A nanobody against UPF0235 protein GGR24_001845 from Hansschlegelia

The surface this nanobody covers on the Hansschlegelia UPF0235 protein GGR24_001845 runs from a proline-rich loop near the N-terminus, across neighboring strands, to the start of the C-terminal helix. It mixes aromatic and small nonpolar side chains with charged ones.

Target sequence: MSDDPPHPFAERDGRVRLRVRVTPRASRETAGAVAVDADGCAFVPVRLTAPPVEGAANAALAAFLARALRLRKSEVVIASGETSRQKTVEFPADSATTERLRRWLEGLG

Starting nanobody: QVQLVESGGGLVQVGGSLRLSCVVSGSISSLGLMGWYRQAPGKRREMVADIWSGGSTNYAGSVKGRFTISRDNAKKTSYLQMNNVKPEDTGVYYCRLYNFKGYWGQGTQVTVSS

A model of the two together, with the target as the first chain:
């Protein structure tokens, strides 16, 4: 079988669900190469400068992804993991957004 | 556990048509985004088409206007209608269900003969 890594996203009810893992208090905001957790589920490691307070980190994450994917910040919602470094983020699924998501993921590293 | 099974592959003449099917079985709460990929000998596996649960579709440029992806959510099935096939369409076609683990079918061979 192909060694292609699993994609860190899924779709539910017309929305993308993207798995991310947040490292707060970083020196700059970056996204790293797609990684896989112990259960075999893919995620994007994201470093944020925000402090490790969940409200601040969640807001910073939403802003970071909105910029990266050219979405409105209000369209990026933390769907799960509000108090965890392992989070699922949701945003609308349309053709333009999914194309930008794929290109963004291909460029990580 | 989730299983994807492709069918409908085979030999088809240039300019002809073929319809591939992918049935998803097992315990899964929602199908979401489903896709088709292909791999020609000596090449990397490439995306052919995908379809979102609401019906929105994307196609690789090489198949636009010739291939149509569709789905039947009640049957947990995705279809790839291949029309006006060309020799470069030859390869193993794989069904994919996008989730965080990534499920693939075993693949079905399509061979376009001149």
């Amino acid at each position: 079988m192909s060694d292609d890594p699993p994609h860190p996203f899924a779709e539910r009810d017309g929305r993308v669900r993207l798995r991310v893992r947040v490292t707060p208090r970083a020196s700059r905001e970056t996204a790293g190469a797609v990684a896989v957790d112990a259960d075999g589920c893919a995620f994007v490691p994201v470093r944020l400068t925000a402090p490790p307070v969940e409200g601040a980190a969640n807001a910073a994450l939403a802003a970071f992804l909105a910029r990266a994917l050219r979405l409105r910040k209000s369209e990026v919602v933390i769907a799960s993991g509000e108090t965890s470094r392992q989070k699922t983020v949701e945003f609308p699924a349309d053709s333009a957004t999914t194309e930008r998501l794929r290109r963004w993921l291909e460029g990580l590293g | 556990q989730v299983q994807l099974v492709e069918s409908g592959g085979g030999l088809v003449q240039v300019g002809g048509s073929l319809r591939l099917s992918c049935v998803v079985s097992g315990s899964i709460s929602s199908l979401g985004l489903m896709g088709w990929y292909r791999q020609a000998p000596g090449k990397r596996r490439e995306m052919v088409a995908d379809i979102w649960s609401g019906g929105s579709t994307n196609y690789a440029g090489s198949v636009k206007g010739r291939f149509t992806i569709s789905r039947d959510n009640a049957k947990k099935t995705s279809y790839l209608q291949m029309n006006n096939v060309k020799p470069e369409d030859t390869g193993v076609y794989y069904c994919r269900l996008y989730n965080f683990k990534g499920y693939w079918g075993q693949g079905t061979q399509v061979t376009v003969s001149s």

Structures and outcomes alike come from computer modelling of the complex, and none is measured. Numbering runs sequentially along each chain, not by an antibody scheme. Mutated positions always belong to the binder, and the residues they touch belong to the target. The starting design serves as the current lead until a variant surpasses it.

The first variant changes W to A at position 52, S to V at 53, G to S at 54 and N to M at 99. In CDR2, W52 lies against target E11, V16, A93 and T98, and S53 hydrogen-bonds to E11. G54 has no stable contact, and N99 only grazes the target. The calculation strongly disfavors the variant and finds no reliable binding arrangement. Alanine gives up most of tryptophan's surface and valine has no hydroxyl to offer E11, so either loss could contribute.

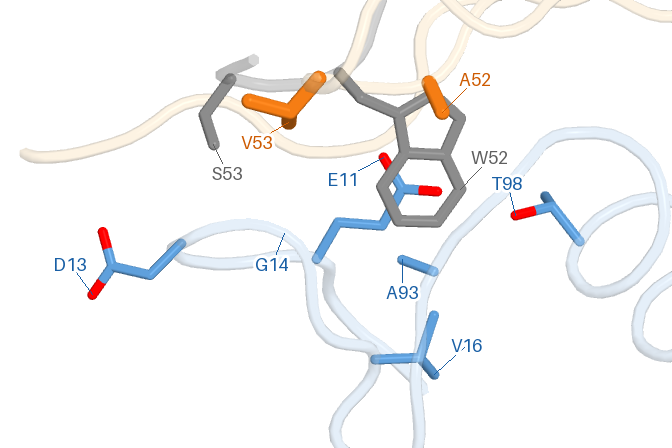
W to A at 52 and S to V at 53 near target E11, V16 and T98, with old side chains gray, new ones orange and target residues blue. Dashes in these pictures mark polar contacts in a single prediction; the text counts only contacts that most of the models share.

The next variant changes W to M at position 52 and S to V at 53, the same pair that meets target E11. It is predicted to bind far more weakly, with no dependable placement. Methionine keeps a sizable nonpolar side chain, so the likelier cost is a branched hydrocarbon where serine bonded to an acidic residue.

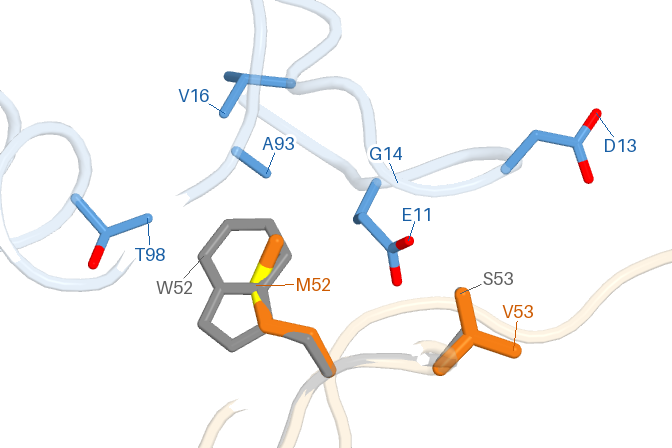
W to M at 52 and S to V at 53, overlaid on the earlier pose near target E11, D13 and V16.

Another variant combines S to D at position 30, W to T at 52, Y to E at 98 and G to S at 102. Binder S30 has no lasting contact, W52 covers the patch around target V16, Y98 in CDR3 rests on target H7 and F9, and G102 brushes P6. This combination is heavily disfavored, and its docking is uncertain. Replacing two aromatic rings with smaller polar groups probably removes too much packing.

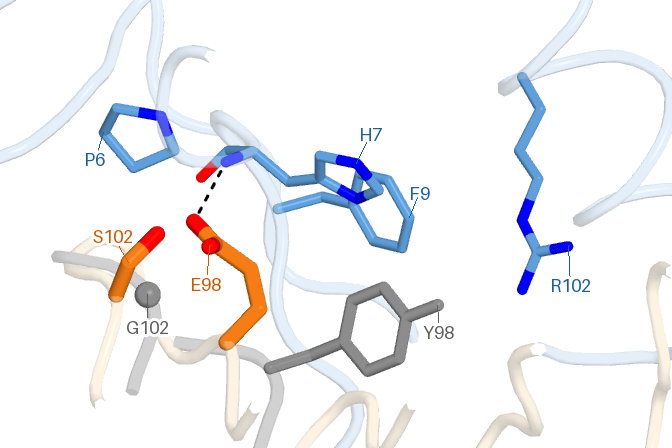
Y to E at 98 and G to S at 102 beside target P6, H7 and F9.

Next come L to M at position 33, S to T at 53, Y to R at 98 and F to R at 100. L33 in CDR1 packs against target F9 and bonds through its backbone to E11, which S53 also holds, while Y98 covers H7 and F9. F100 nestles among target P8, F9, A10, R17, R19 and C41, its backbone paired with A42. Predicted binding is much weaker, and no clear complex emerges. Arginine at 100 would bring positive charge close to two target arginines, one plausible cause among several.

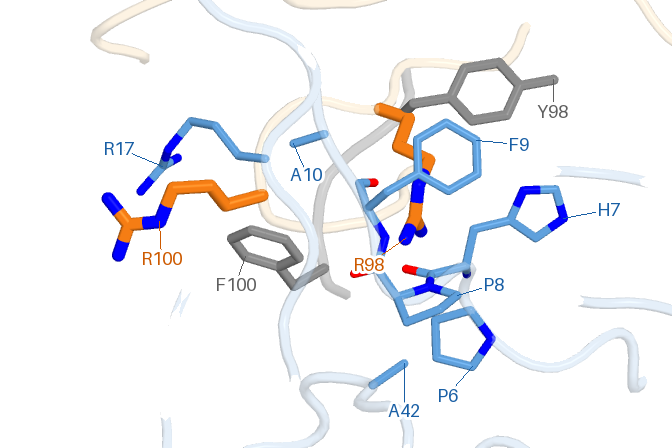
F to R at 100 and Y to R at 98, overlaid on the earlier pose near target H7, F9 and R17.

A further variant changes S to R at position 30, L to V at 33, N to Y at 99 and F to L at 100. S30 is essentially free and N99 skims target H7, F9 and A10, whereas L33 and F100 both press on F9. The calculation disfavors it by a wide margin and cannot settle its position. Shrinking both partners of F9 may loosen the nonpolar center of the interface.

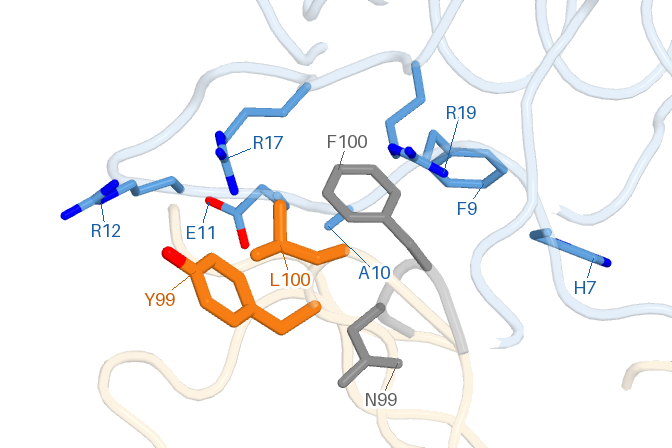
F to L at 100 and N to Y at 99, overlaid on the earlier pose near target F9, A10 and R17.

G to S at position 32 is then paired with F to L at 100. G32 only grazes target E11, while F100 fills the site beside R17 and R19. The pair is predicted to bind far more weakly, without a trustworthy pose. Leucine is hydrophobic but lacks a flat ring to lay against arginine, which may matter here. Losing glycine could also strain CDR1.

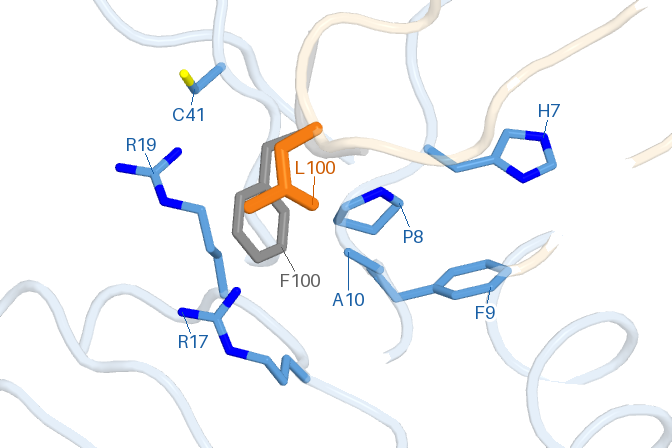
F to L at 100, overlaid on the earlier pose among target F9, R17, R19 and C41.

The following variant changes W to Y at position 52, S to V at 53, Y to G at 98 and K to G at 101. W52 and S53 meet target E11, Y98 covers H7 and F9, and K101 leans on C41. It is strongly disfavored, and no convincing complex forms. Besides losing the serine hydroxyl, it strips two contacting side chains from CDR3 and probably makes that loop floppier.

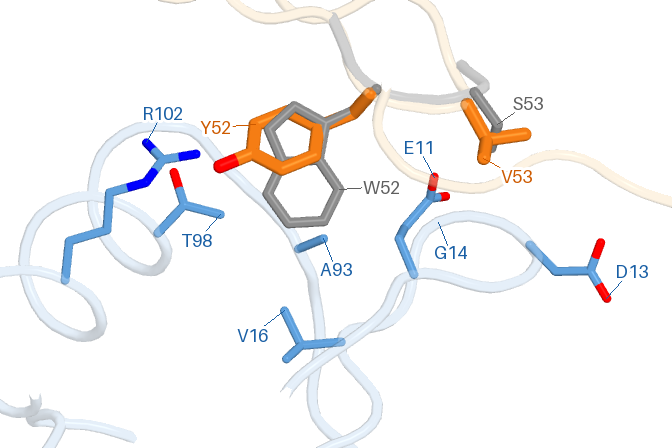
W to Y at 52 and S to V at 53, overlaid on the earlier pose near target E11, V16 and T98.

Another set is D to F at position 50, S to F at 53, F to H at 100 and G to S at 102. Binder D50 forms a salt bridge with target R102, S53 bonds to E11, F100 sits by F9 and the arginines, and G102 lightly touches P6. Much weaker binding is predicted, with the placement unresolved. The new phenylalanines can make neither the salt bridge nor serine's side-chain bond, and histidine may be too polar for the site at 100.

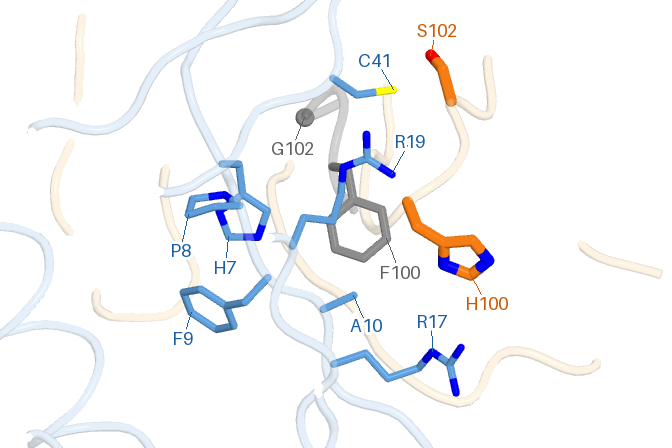
F to H at 100 and G to S at 102 near target F9, R17 and R19.

Next are N to L at position 58, R to D at 96, N to D at 99 and F to L at 100. N58 skims target S95, T98 and R102, R96 packs against and hydrogen-bonds to H7, N99 is marginal, and F100 contacts the strands. The calculation comes out heavily against this variant, leaving its pose in doubt. Aspartate at 96 probably cannot reach H7 as arginine does, and the ring at 100 is again missing.

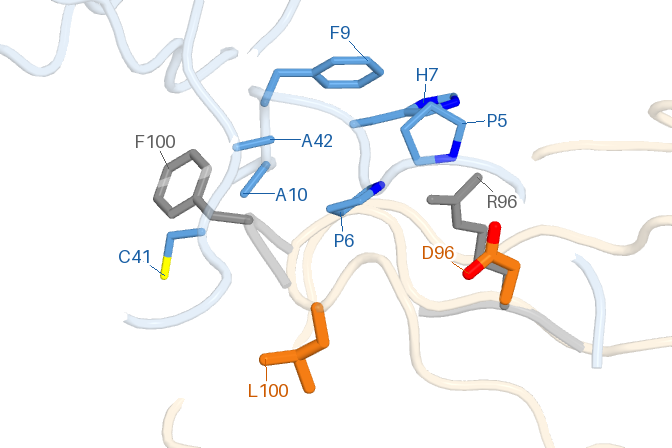
F to L at 100 and R to D at 96, overlaid on the earlier pose near target H7, F9 and C41.

The next variant combines S to D at position 30, W to M at 52, G to S at 54 and G to S at 102. S30 and G54 have no stable contacts, W52 lies on target E11, V16, A93 and T98, and G102 brushes P6. It is predicted to bind far more tightly and becomes the current lead, with all four mutations carried forward.

Binder D30 now forms a salt bridge with target R12. M52 keeps E11 and T98 but trades V16 and A93 for D94 and S95. S54 stays out of contact, and S102 still only grazes P6. Unchanged binder residues gain too: M47 packs on target R102, while S53 and N58 hydrogen-bond to the backbones of D13 and S95, respectively. Flexible methionine may let CDR2 settle closer while the new charge pair holds CDR1, though no mutation can be credited alone. Since methionine is acceptable here, valine at 53 looks more responsible for the second variant's result.

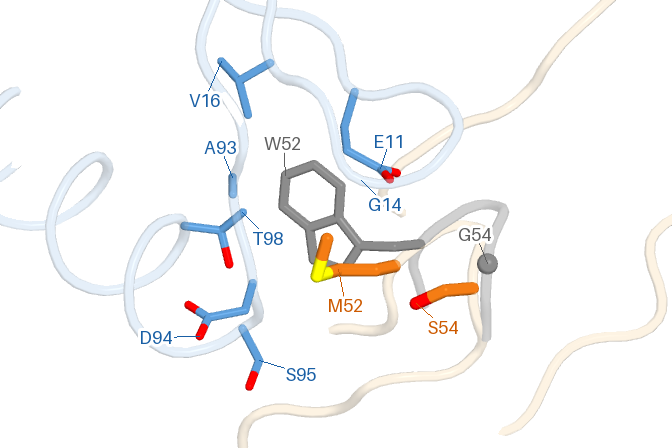
W to M at 52 and G to S at 54 near target E11, D94, S95 and T98.

On this lead, a variant changes S to D at position 53, R to F at 96, Y to I at 98 and F to H at 100. S53 bonds to target E11 and the D13 backbone, R96 and Y98 hold H7, and F100, still packed in its site, makes backbone bonds to H7, F9 and A42. The variant is strongly disfavored and has no reliable pose. Aspartate at 53 would face acidic neighbors, and the CDR3 mutations likely disturb the packing around H7 and F9.

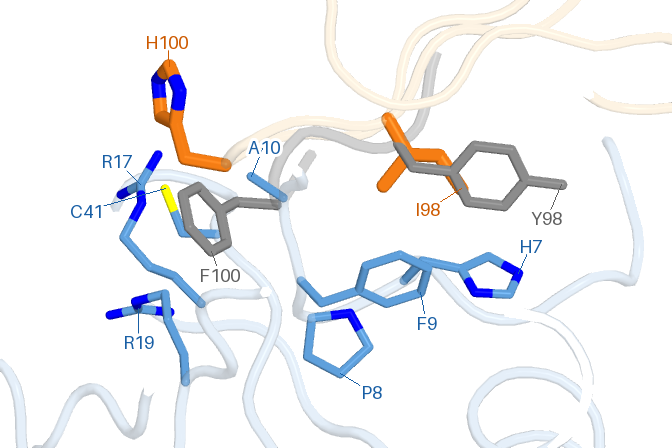
F to H at 100 and Y to I at 98, overlaid on the earlier pose near target H7, F9 and R17.

The same contacts are at stake with S to R at position 53, R to A at 96, Y to T at 98 and F to V at 100. Predicted binding falls far below the current lead's, and the docking is unclear. Arginine could complement target E11 in charge but may be too large there, while all three CDR3 side chains shrink.

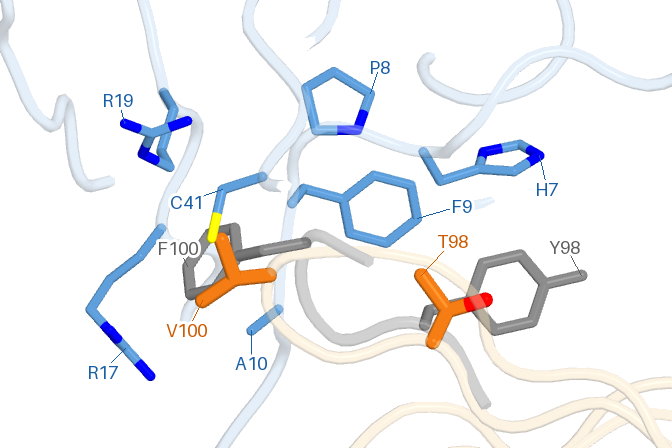
F to V at 100 and Y to T at 98, overlaid on the earlier pose near target H7, F9 and R19.

Another variant changes L to S at position 33, S to N at 53, N to W at 58 and F to E at 100. L33 and F100 flank target F9, S53 bonds to E11 and D13, and N58 bonds to S95 and T98. The calculation disfavors it sharply and yields no credible complex. Glutamate might seem suited to target R17 and R19, but polar groups at both 33 and 100 probably leave F9 poorly covered.

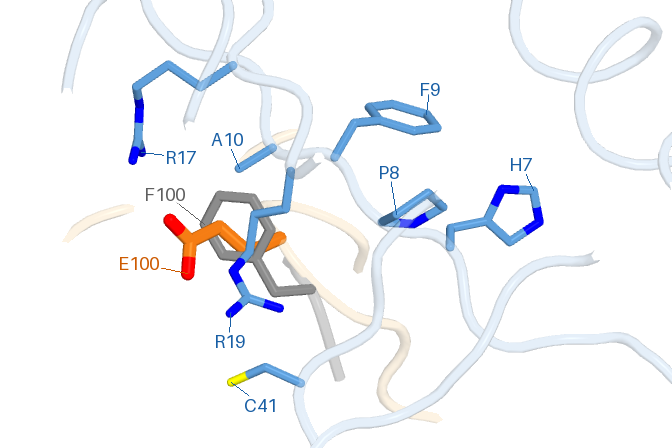
F to E at 100, overlaid on the earlier pose among target F9, R17 and R19.

Then come L to N at position 33, R to F at 96, Y to W at 98 and F to I at 100, all residues that pack on target H7 or F9. This variant is predicted to bind much more weakly, with no settled pose. Three of the replacements are hydrophobic, which suggests that shape and hydrogen bonding matter here as well as nonpolar bulk.

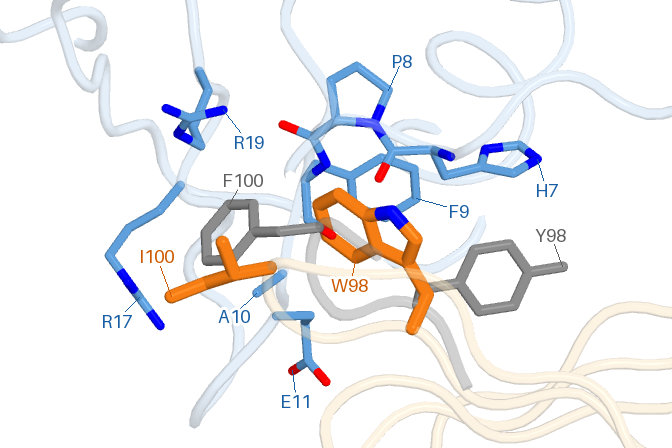
F to I at 100 and Y to W at 98, overlaid on the earlier pose near target H7, F9 and R17.

The following variant changes S to K at position 29 and T to H at 57. S29 in CDR1 has no stable contact, and T57 in CDR2 only grazes target S95. The calculation favors it, and both mutations pass into the current lead. K29 makes no lasting contact either, and H57 still just brushes S95, so the contacts do not explain the gain.

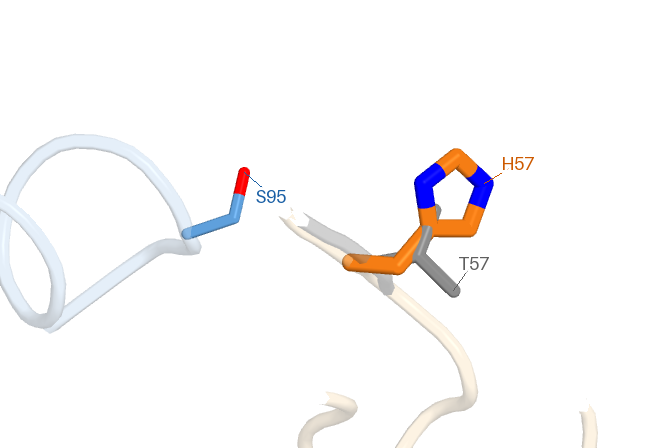
T to H at 57 beside target S95.

A further variant changes D to E at position 50, S to G at 53, N to D at 58 and S to V at 102. Binder D50 now only skims target R102, S53 bonds to E11 and D13, N58 bonds to S95 and T98 and packs on E99, and binder S102 rests on P6. It is predicted to bind far more weakly, without a dependable pose. Glycine removes the hydroxyl at 53, and aspartate at 58 loses a hydrogen-bond donor while placing negative charge near target E99. Either could be costly.

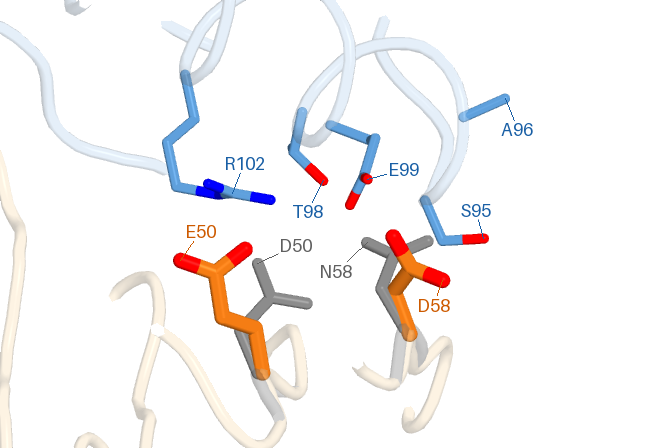
N to D at 58 and D to E at 50, overlaid on the earlier pose near target S95, T98, E99 and R102.

The best design overall therefore carries K29, D30, M52, S54, H57 and S102. It has a confidently modelled interface and is predicted to bind far more tightly than the start.

Final nanobody: QVQLVESGGGLVQVGGSLRLSCVVSGSIKDLGLMGWYRQAPGKRREMVADIMSSGSHNYAGSVKGRFTISRDNAKKTSYLQMNNVKPEDTGVYYCRLYNFKSYWGQGTQVTVSS

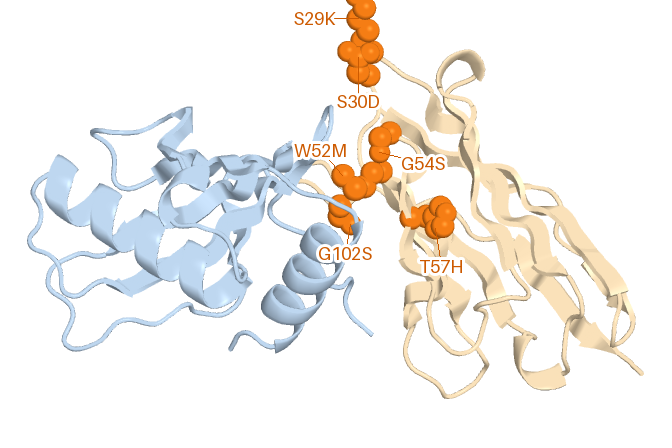
The whole final complex, with the target pale blue, the binder pale orange and side chains that differ from the start as orange spheres.

The predictions favor a binder that keeps phenylalanine at 100 among target F9, R17, R19 and C41, with leucine at 33, tyrosine at 98 and arginine at 96 completing the cover of F9 and H7. They favor a small hydrogen-bonding serine at 53 for target E11 and D13, and a neutral amide at 58 for S95 and T98. Every variant altering these positions is strongly disfavored, though always with other mutations present, so individual requirements remain inferred.

The favored changes lie around this core: flexible methionine at 52 against the start of the target helix, and aspartate at 30 beside target R12, where the final model retains packing but not the salt bridge. The predictions argue against shrinking or charging the aromatic residues of CDR3, replacing serine at 53, or adding acidic groups next to target E11, D13 and E99.